Q: The target is a DUF4242 domain-containing protein from Streptomyces, possibly one domain of it: MYLVHARLRTVPPAEVPDDLREAARTGLCPADGVEHLAVHPQSADLFTLGFYLLSDSLEEAEQHAESVCRRLLAARALPESRLLGVGVPLMPVSLPDRWADSR

The starting binder is a nanobody: QVQLVEYGGGSVQAGGYLRLSCVASGSTFSDVPMGWYRQAPGKERELVASIFPTGYTDYADSVKGRFTISRDNAKNTVYLQMNSLKPEDTAVYYCAAMDDYSEEFGYWGQGTQVTVSS

Co-folded model of the target and the binder:
Amino acid sequence: MYLVHARLRTVPPAEVPDDLREAARTGLCPADGVEHLAVHPQSADLFTLGFYLLSDSLEEAEQHAESVCRRLLAARALPESRLLGVGVPLMPVSLPDRWADSR
Amino acid sequence: QVQLVEYGGGSVQAGGYLRLSCVASGSTFSDVPMGWYRQAPGKERELVASIFPTGYTDYADSVKGRFTISRDNAKNTVYLQMNSLKPEDTAVYYCAAMDDYSEEFGYWGQGTQVTVSS
């Protein structure tokens, strides 16, 4: 199990909607292969998605998260946004020990 | 806010079975991973089983094939079916729910004692 963060900024700059978490989770399909999606509003126009993935490597998990993120944008499940980056959490995130070991 | 209450703990002989349940209160139960942890005296708390909103499950190697985690979203309940119980399964069992903001298990029940005698 990998946790991958995708960082996004709304374009044009606009407040992140109050329903972002519900809209993003509702936009997921089983084919996306996302076991869980965490949603982190960070500022007025910045937000982060936390993807929980069963990929075989971190590199594959990062590519997977980017692919799903772009699909959610294309499906308008997210506000119009630019993807700033995909990678491991920039801040320490405490996972259950079993899950943290798979990063 | 999530509150968790465990039921179904008790004493049983080795080779026996128990079913634990965890009743959650809160509007986000079906949206988050749930888990069962256990802690024996003098040991660290360990993950026993987890279940994701997709139905993906994971187990500790020591319980794989003997224990089954399941969830009933209509009842806001998570279950742990424990079969072929061994004395080493003796512990306090805790229900846990993920806190999305910390991205870790952040909500815990009070625990239920399971005692397996030989």

Where do they meet?

A: The binder's CDR1 and CDR2 loops sit around target Glu35 and His36, with CDR2 also reaching the helix bearing target Arg98 and Trp99. CDR3 lies across the target's strands, including His5 and Tyr52. Numbering is sequential along each chain and follows no antibody scheme. All structures and outcomes here are computed, and none has been tested experimentally.

Q: What does the first trial, Y101D, do?

A: Binder Tyr101, in CDR3, hydrogen-bonds to target Arg21. The swap is computed to be favorable and is kept. Aspartate forms a salt bridge with that arginine, and binder Val32, Leu47 and Glu104 gain contacts too. Pairing opposite charges plausibly helps.

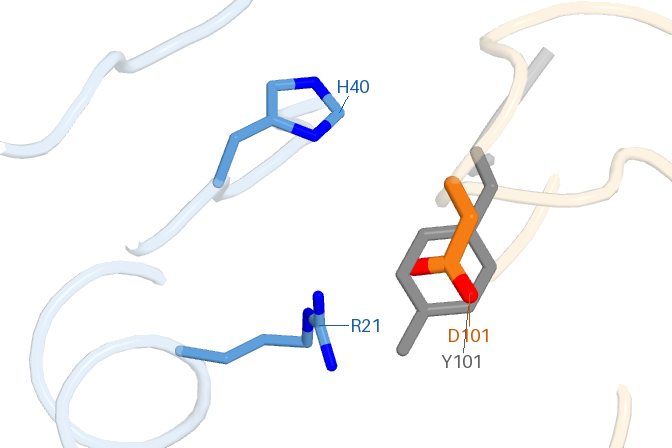
Y101D beside target Arg21 and His40, with the old side chain gray, the new one orange and target residues blue. In every panel, a dashed line is a polar contact in that particular model; some don't hold up in repeat predictions, and the text doesn't count them.

Q: What about T54S, in CDR2?

A: Binder Thr54 hydrogen-bonds to target Glu35 and rests against it. This variant is a far poorer predicted binder than the best design so far, so threonine stays. Serine keeps the hydrogen bond but loses the packing, the binder shifts, and its Asp31 and Val32 let go of target His36. In this design, threonine's methyl group may steady the pose.

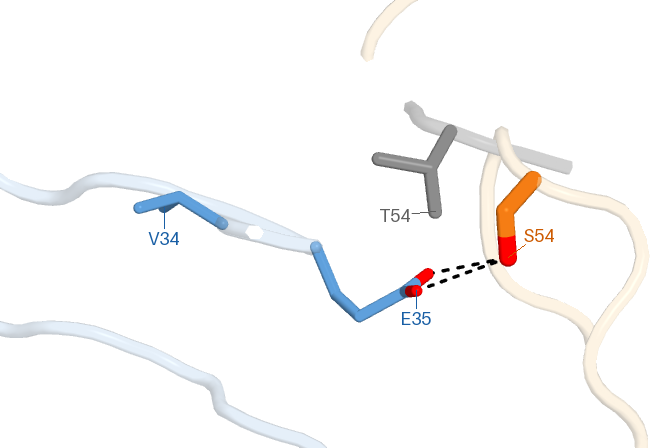
T54S beside target Val34 and Glu35.

Q: How does M98W fare?

A: Binder Met98, in CDR3, lies against target Tyr52 and Trp99. The swap gives a far better predicted binder and is carried forward. Tryptophan keeps both contacts, adds target Leu95 and Pro96, and hydrogen-bonds to target Tyr52. Its broad ring probably fills this hydrophobic patch more fully. Elsewhere some contacts are traded, with binder Asp61 gaining a salt bridge to target Arg98.

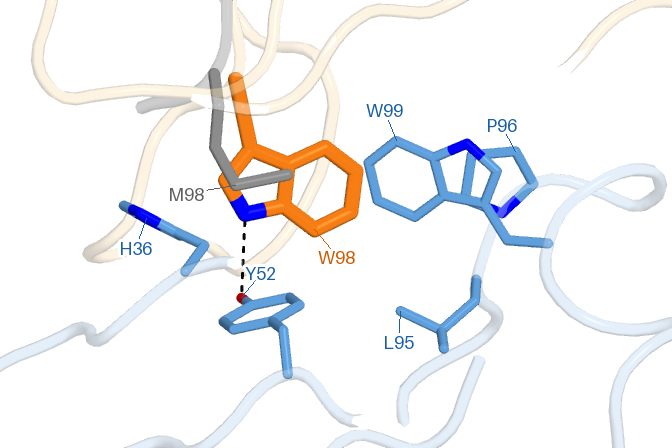
M98W among target Tyr52, Leu95, Pro96 and Trp99.

Q: And D58K?

A: Binder Asp58, in CDR2, forms a salt bridge with target Arg98. Reversing its charge is computed to be unfavorable, and the swap is dropped. Lysine only grazes target Asp97 and Ala100, while binder Ser50 and Tyr59 lose hydrogen bonds to the target. The likely cause is that the arginine loses an acidic partner.

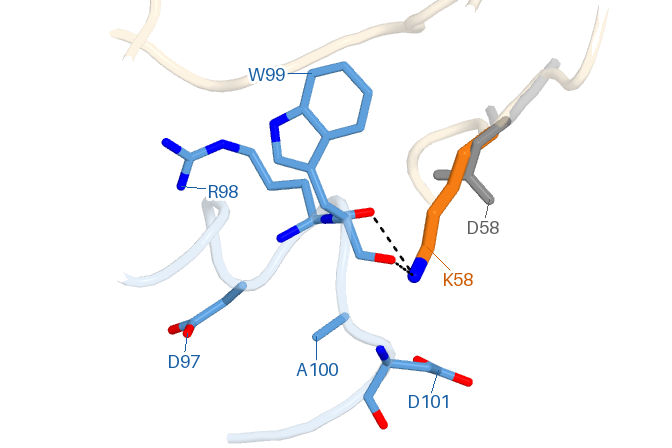
D58K near target Asp97, Arg98 and Ala100.

Q: What happens with F105Y?

A: Binder Phe105, in CDR3, sits against target Pro96 and Trp99. The tyrosine version is a poorer predicted binder and is set aside. The new ring finds no lasting contact, the pose moves, and binder Pro33 and Ser50 lose target Trp99. A hydroxyl may be hard to accommodate on this nonpolar surface.

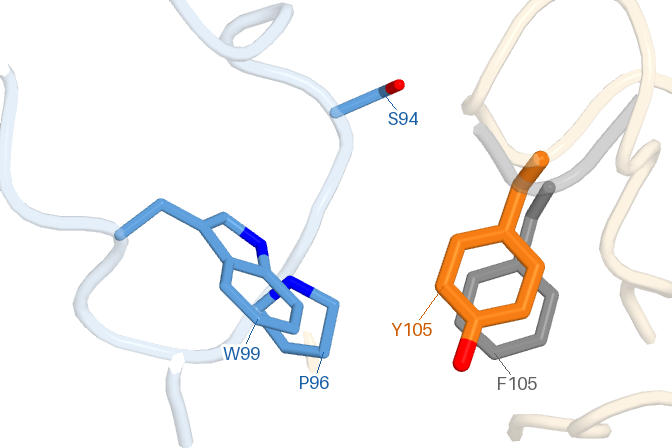
F105Y near target Ser94, Pro96 and Trp99.

Q: What does T54S do in the design carrying Y101D+M98W?

A: Binder Thr54 still touches and hydrogen-bonds to target Glu35. Here the swap is computed to be favorable, and it joins the best design so far. Serine keeps those contacts and adds two hydrogen bonds to the glutamate's backbone, one from its own backbone. Only M98W separates this trial from the earlier one, so binder Trp98 may hold the interface in a position where the smaller serine can settle closer. A swap's effect can reverse with its background.

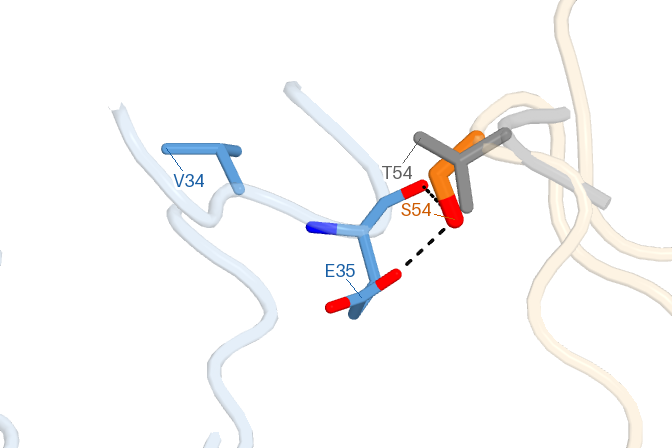
T54S with target Val34 and Glu35.

Q: How about D100E?

A: Binder Asp100, in CDR3, makes a salt bridge with target Arg25, hydrogen-bonds to target His36 and touches target Ala38. Glutamate makes a far poorer predicted binder and is not kept. It retains all three contacts, but the binder shifts and its Leu47 and Ser50 come away from target Trp99. Making room for one extra carbon seems to displace the rest of the interface.

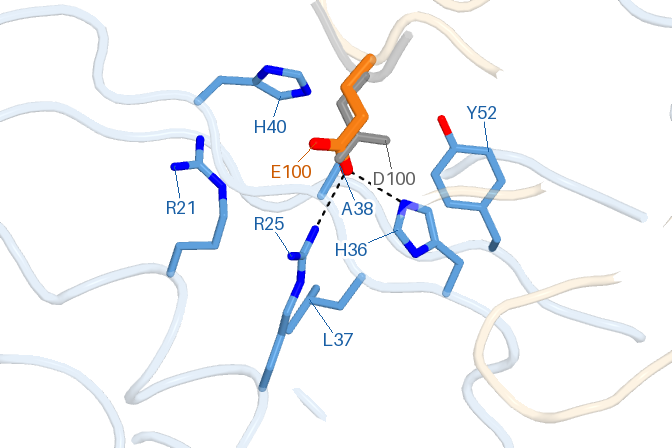
D100E among target Arg25, His36 and Ala38.

Q: What comes of W98L?

A: Binder Trp98 contacts target Tyr52, Leu95, Pro96 and Trp99, with a hydrogen bond to the tyrosine. Replacing it is computed to be strongly unfavorable, so it stays. Leucine merely brushes target His36 and Tyr52, and several other binder residues lose target Trp99. Hydrophobicity alone appears insufficient, since this short, branched side chain lacks the reach of methionine or tryptophan.

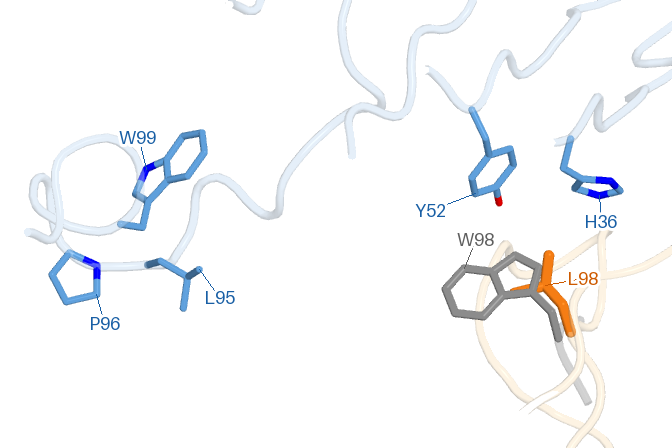
W98L among target His36, Tyr52, Leu95, Pro96 and Trp99.

Q: And D101N?

A: In the best design so far, binder Asp101 no longer pairs with target Arg21 and only skims target His40. The swap is computed to be about neutral, and aspartate stays. Asparagine skims the same histidine, suggesting that the charge matters little in the present arrangement.

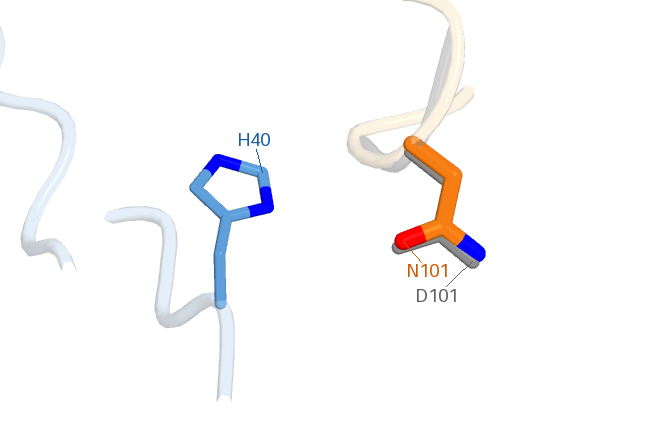
D101N beside target His40.

Q: What does F52Y do?

A: Binder Phe52, in CDR2, nestles against target Met1, Glu35 and Trp99. The result is a poorer predicted binder, so phenylalanine remains. The new ring touches target Tyr52 in place of Trp99, and binder Asp58 loses its salt bridge. The added hydroxyl may force the ring to sit differently, disturbing its neighbours.

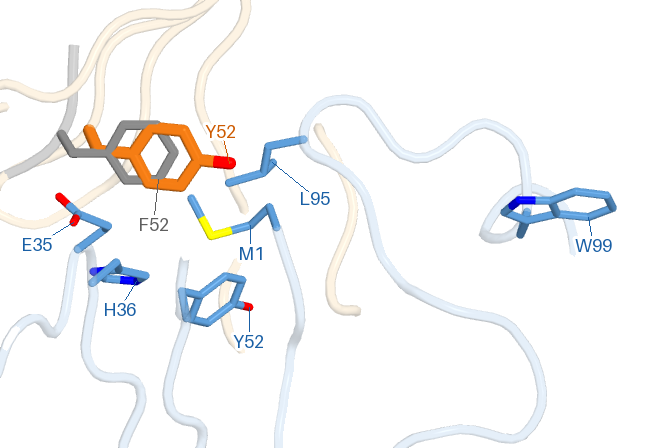
F52Y among target Met1, Glu35, Tyr52 and Trp99.

Q: How does E103F turn out?

A: Binder Glu103, in CDR3, lies along target Leu3 and Val93 and hydrogen-bonds to target His5. The swap is computed to be unfavorable and is discarded. Phenylalanine touches all three plus target Met91, but cannot make the hydrogen bond. The extra packing apparently does not make up for it.

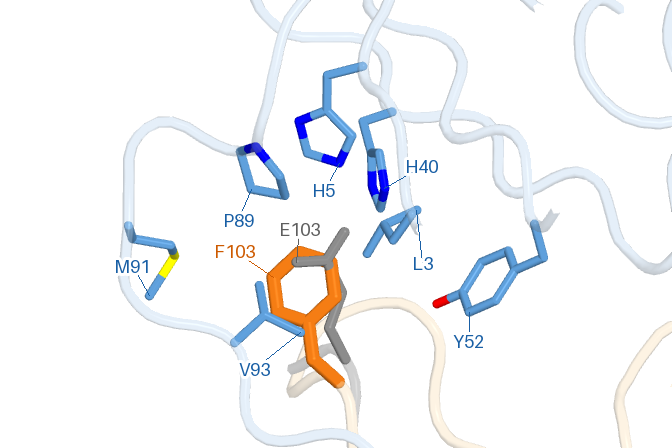
E103F among target Leu3, His5, Met91 and Val93.

Q: And E103V, at the same position?

A: This again replaces the glutamate that meets target Leu3, His5 and Val93. Valine gives a far poorer predicted binder and is dropped. The modelled complex is too uncertain to interpret, so contacts cannot explain the result.

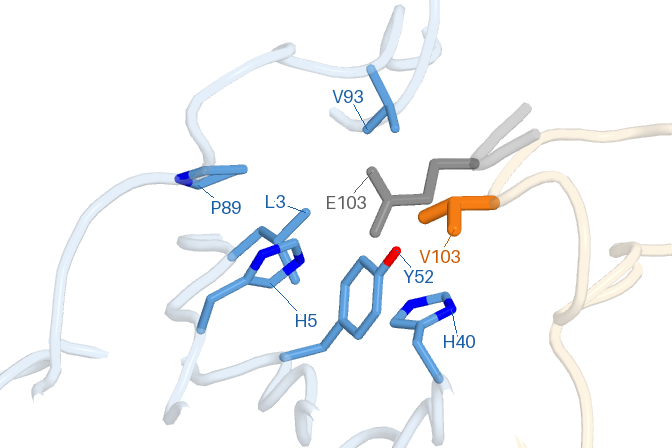
E103V with target Leu3, His5 and Val93.

Q: What about D58F?

A: Binder Asp58 is still paired with target Arg98. This swap is computed to be strongly unfavorable, and aspartate stays. Phenylalanine makes no consistent contact, and binder Pro33 and Leu47 lose packing against the target's helix. As with lysine, losing the charge pair probably loosens the surrounding region.

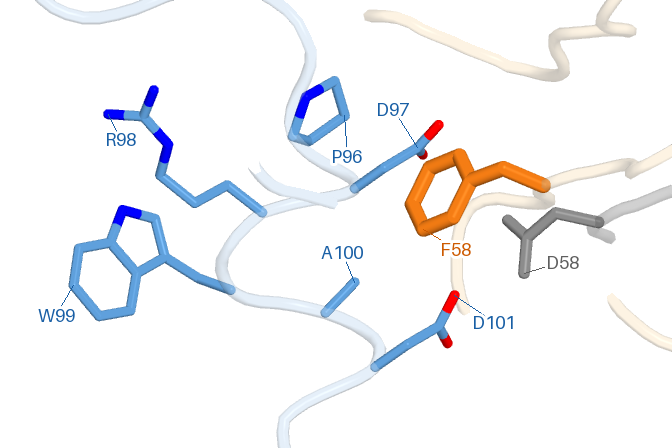
D58F near target Asp97, Arg98 and Trp99.

Q: What happens with S50Q?

A: Binder Ser50, in CDR2, touches target Trp99 and hydrogen-bonds to it. With glutamine the design is a poorer predicted binder, so serine is retained. Glutamine hardly meets the tryptophan, and binder Pro33, Leu47 and Asp58 each lose a contact. There may be room for only a small side chain.

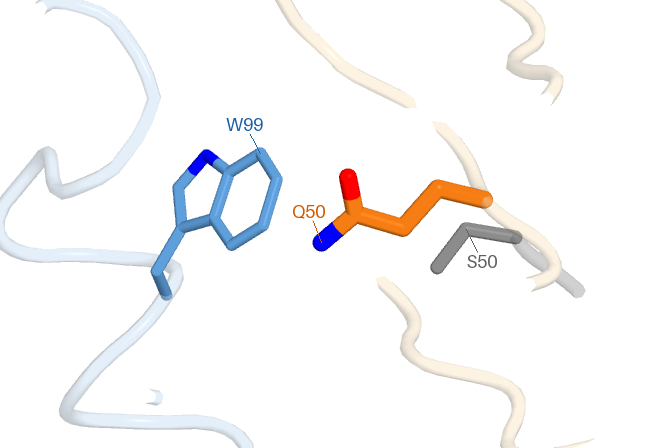
S50Q beside target Trp99.

Q: How does F52E fare?

A: Binder Phe52 rests on target Met1, Glu35 and Trp99. Glutamate here is computed to be strongly unfavorable and is not adopted. It gains a salt bridge with target Arg98 but loses target Trp99, while binder Asp58 loses its own bridge. Both replacements for this phenylalanine give up the tryptophan contact, which suggests that it matters.

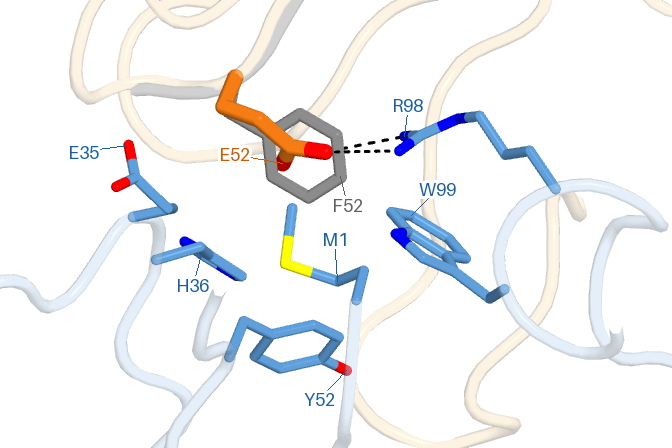
F52E among target Met1, Glu35, Arg98 and Trp99.

Q: And D58R?

A: The starting point is again binder Asp58, bridged to target Arg98. The arginine variant is a poorer predicted binder and is left behind. It forms a salt bridge with target Asp97 instead, but binder Pro33, Leu47 and Ser50 lose contacts with the target's helix. A charge pair with a different partner seems unable to support the same packing.

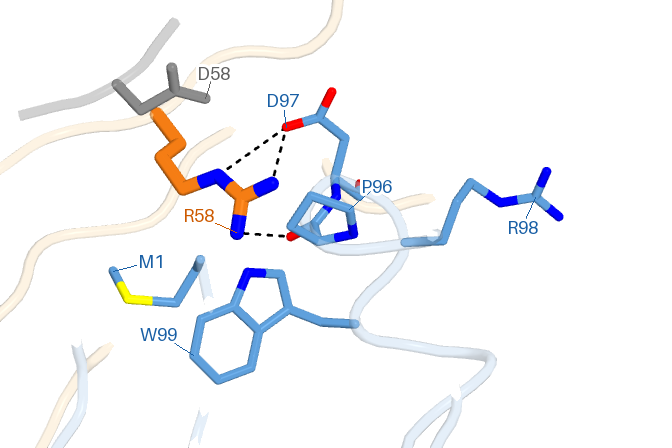
D58R near target Asp97, Arg98 and Trp99.

Q: Which design is best overall?

A: The one carrying T54S+M98W+Y101D, a far better predicted binder than the start, with a confidently modelled interface. Its sequence is: QVQLVEYGGGSVQAGGYLRLSCVASGSTFSDVPMGWYRQAPGKERELVASIFPSGYTDYADSVKGRFTISRDNAKNTVYLQMNSLKPEDTAVYYCAAWDDDSEEFGYWGQGTQVTVSS

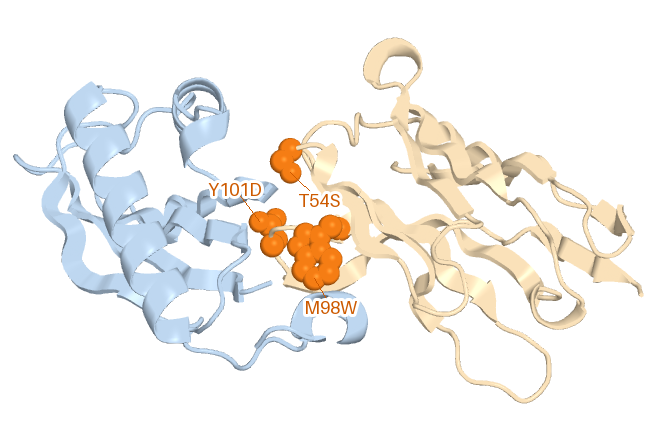
The final complex, with the target pale blue, the binder pale orange and the side chains changed by T54S+M98W+Y101D as orange spheres.

Q: What does this target want from a binder?

A: The predictions favor close packing around target Trp99, supplied by binder Pro33, Leu47, Ser50, Phe52, Trp98 and Phe105. Within that binder cluster, they prefer a large aromatic at 98, phenylalanine at 52 and 105, and a small polar side chain at 50.

Around it they favor acidic residues: binder Asp58 for target Arg98, the short binder Asp100 for target Arg25 and His36, and binder Glu103 for target His5. Binder Ser54 suits target Glu35, though only in the background with binder Trp98, while binder position 101 ends up accepting aspartate or asparagine.

They disfavor hydroxyls on the binder's two interface phenylalanines, an acid at 52, leucine at 98, longer side chains at 50 and 100, a basic residue at 58, and hydrophobic replacements at 58 or 103. Above all, they argue against gaining a local contact at the expense of the packing around target Trp99.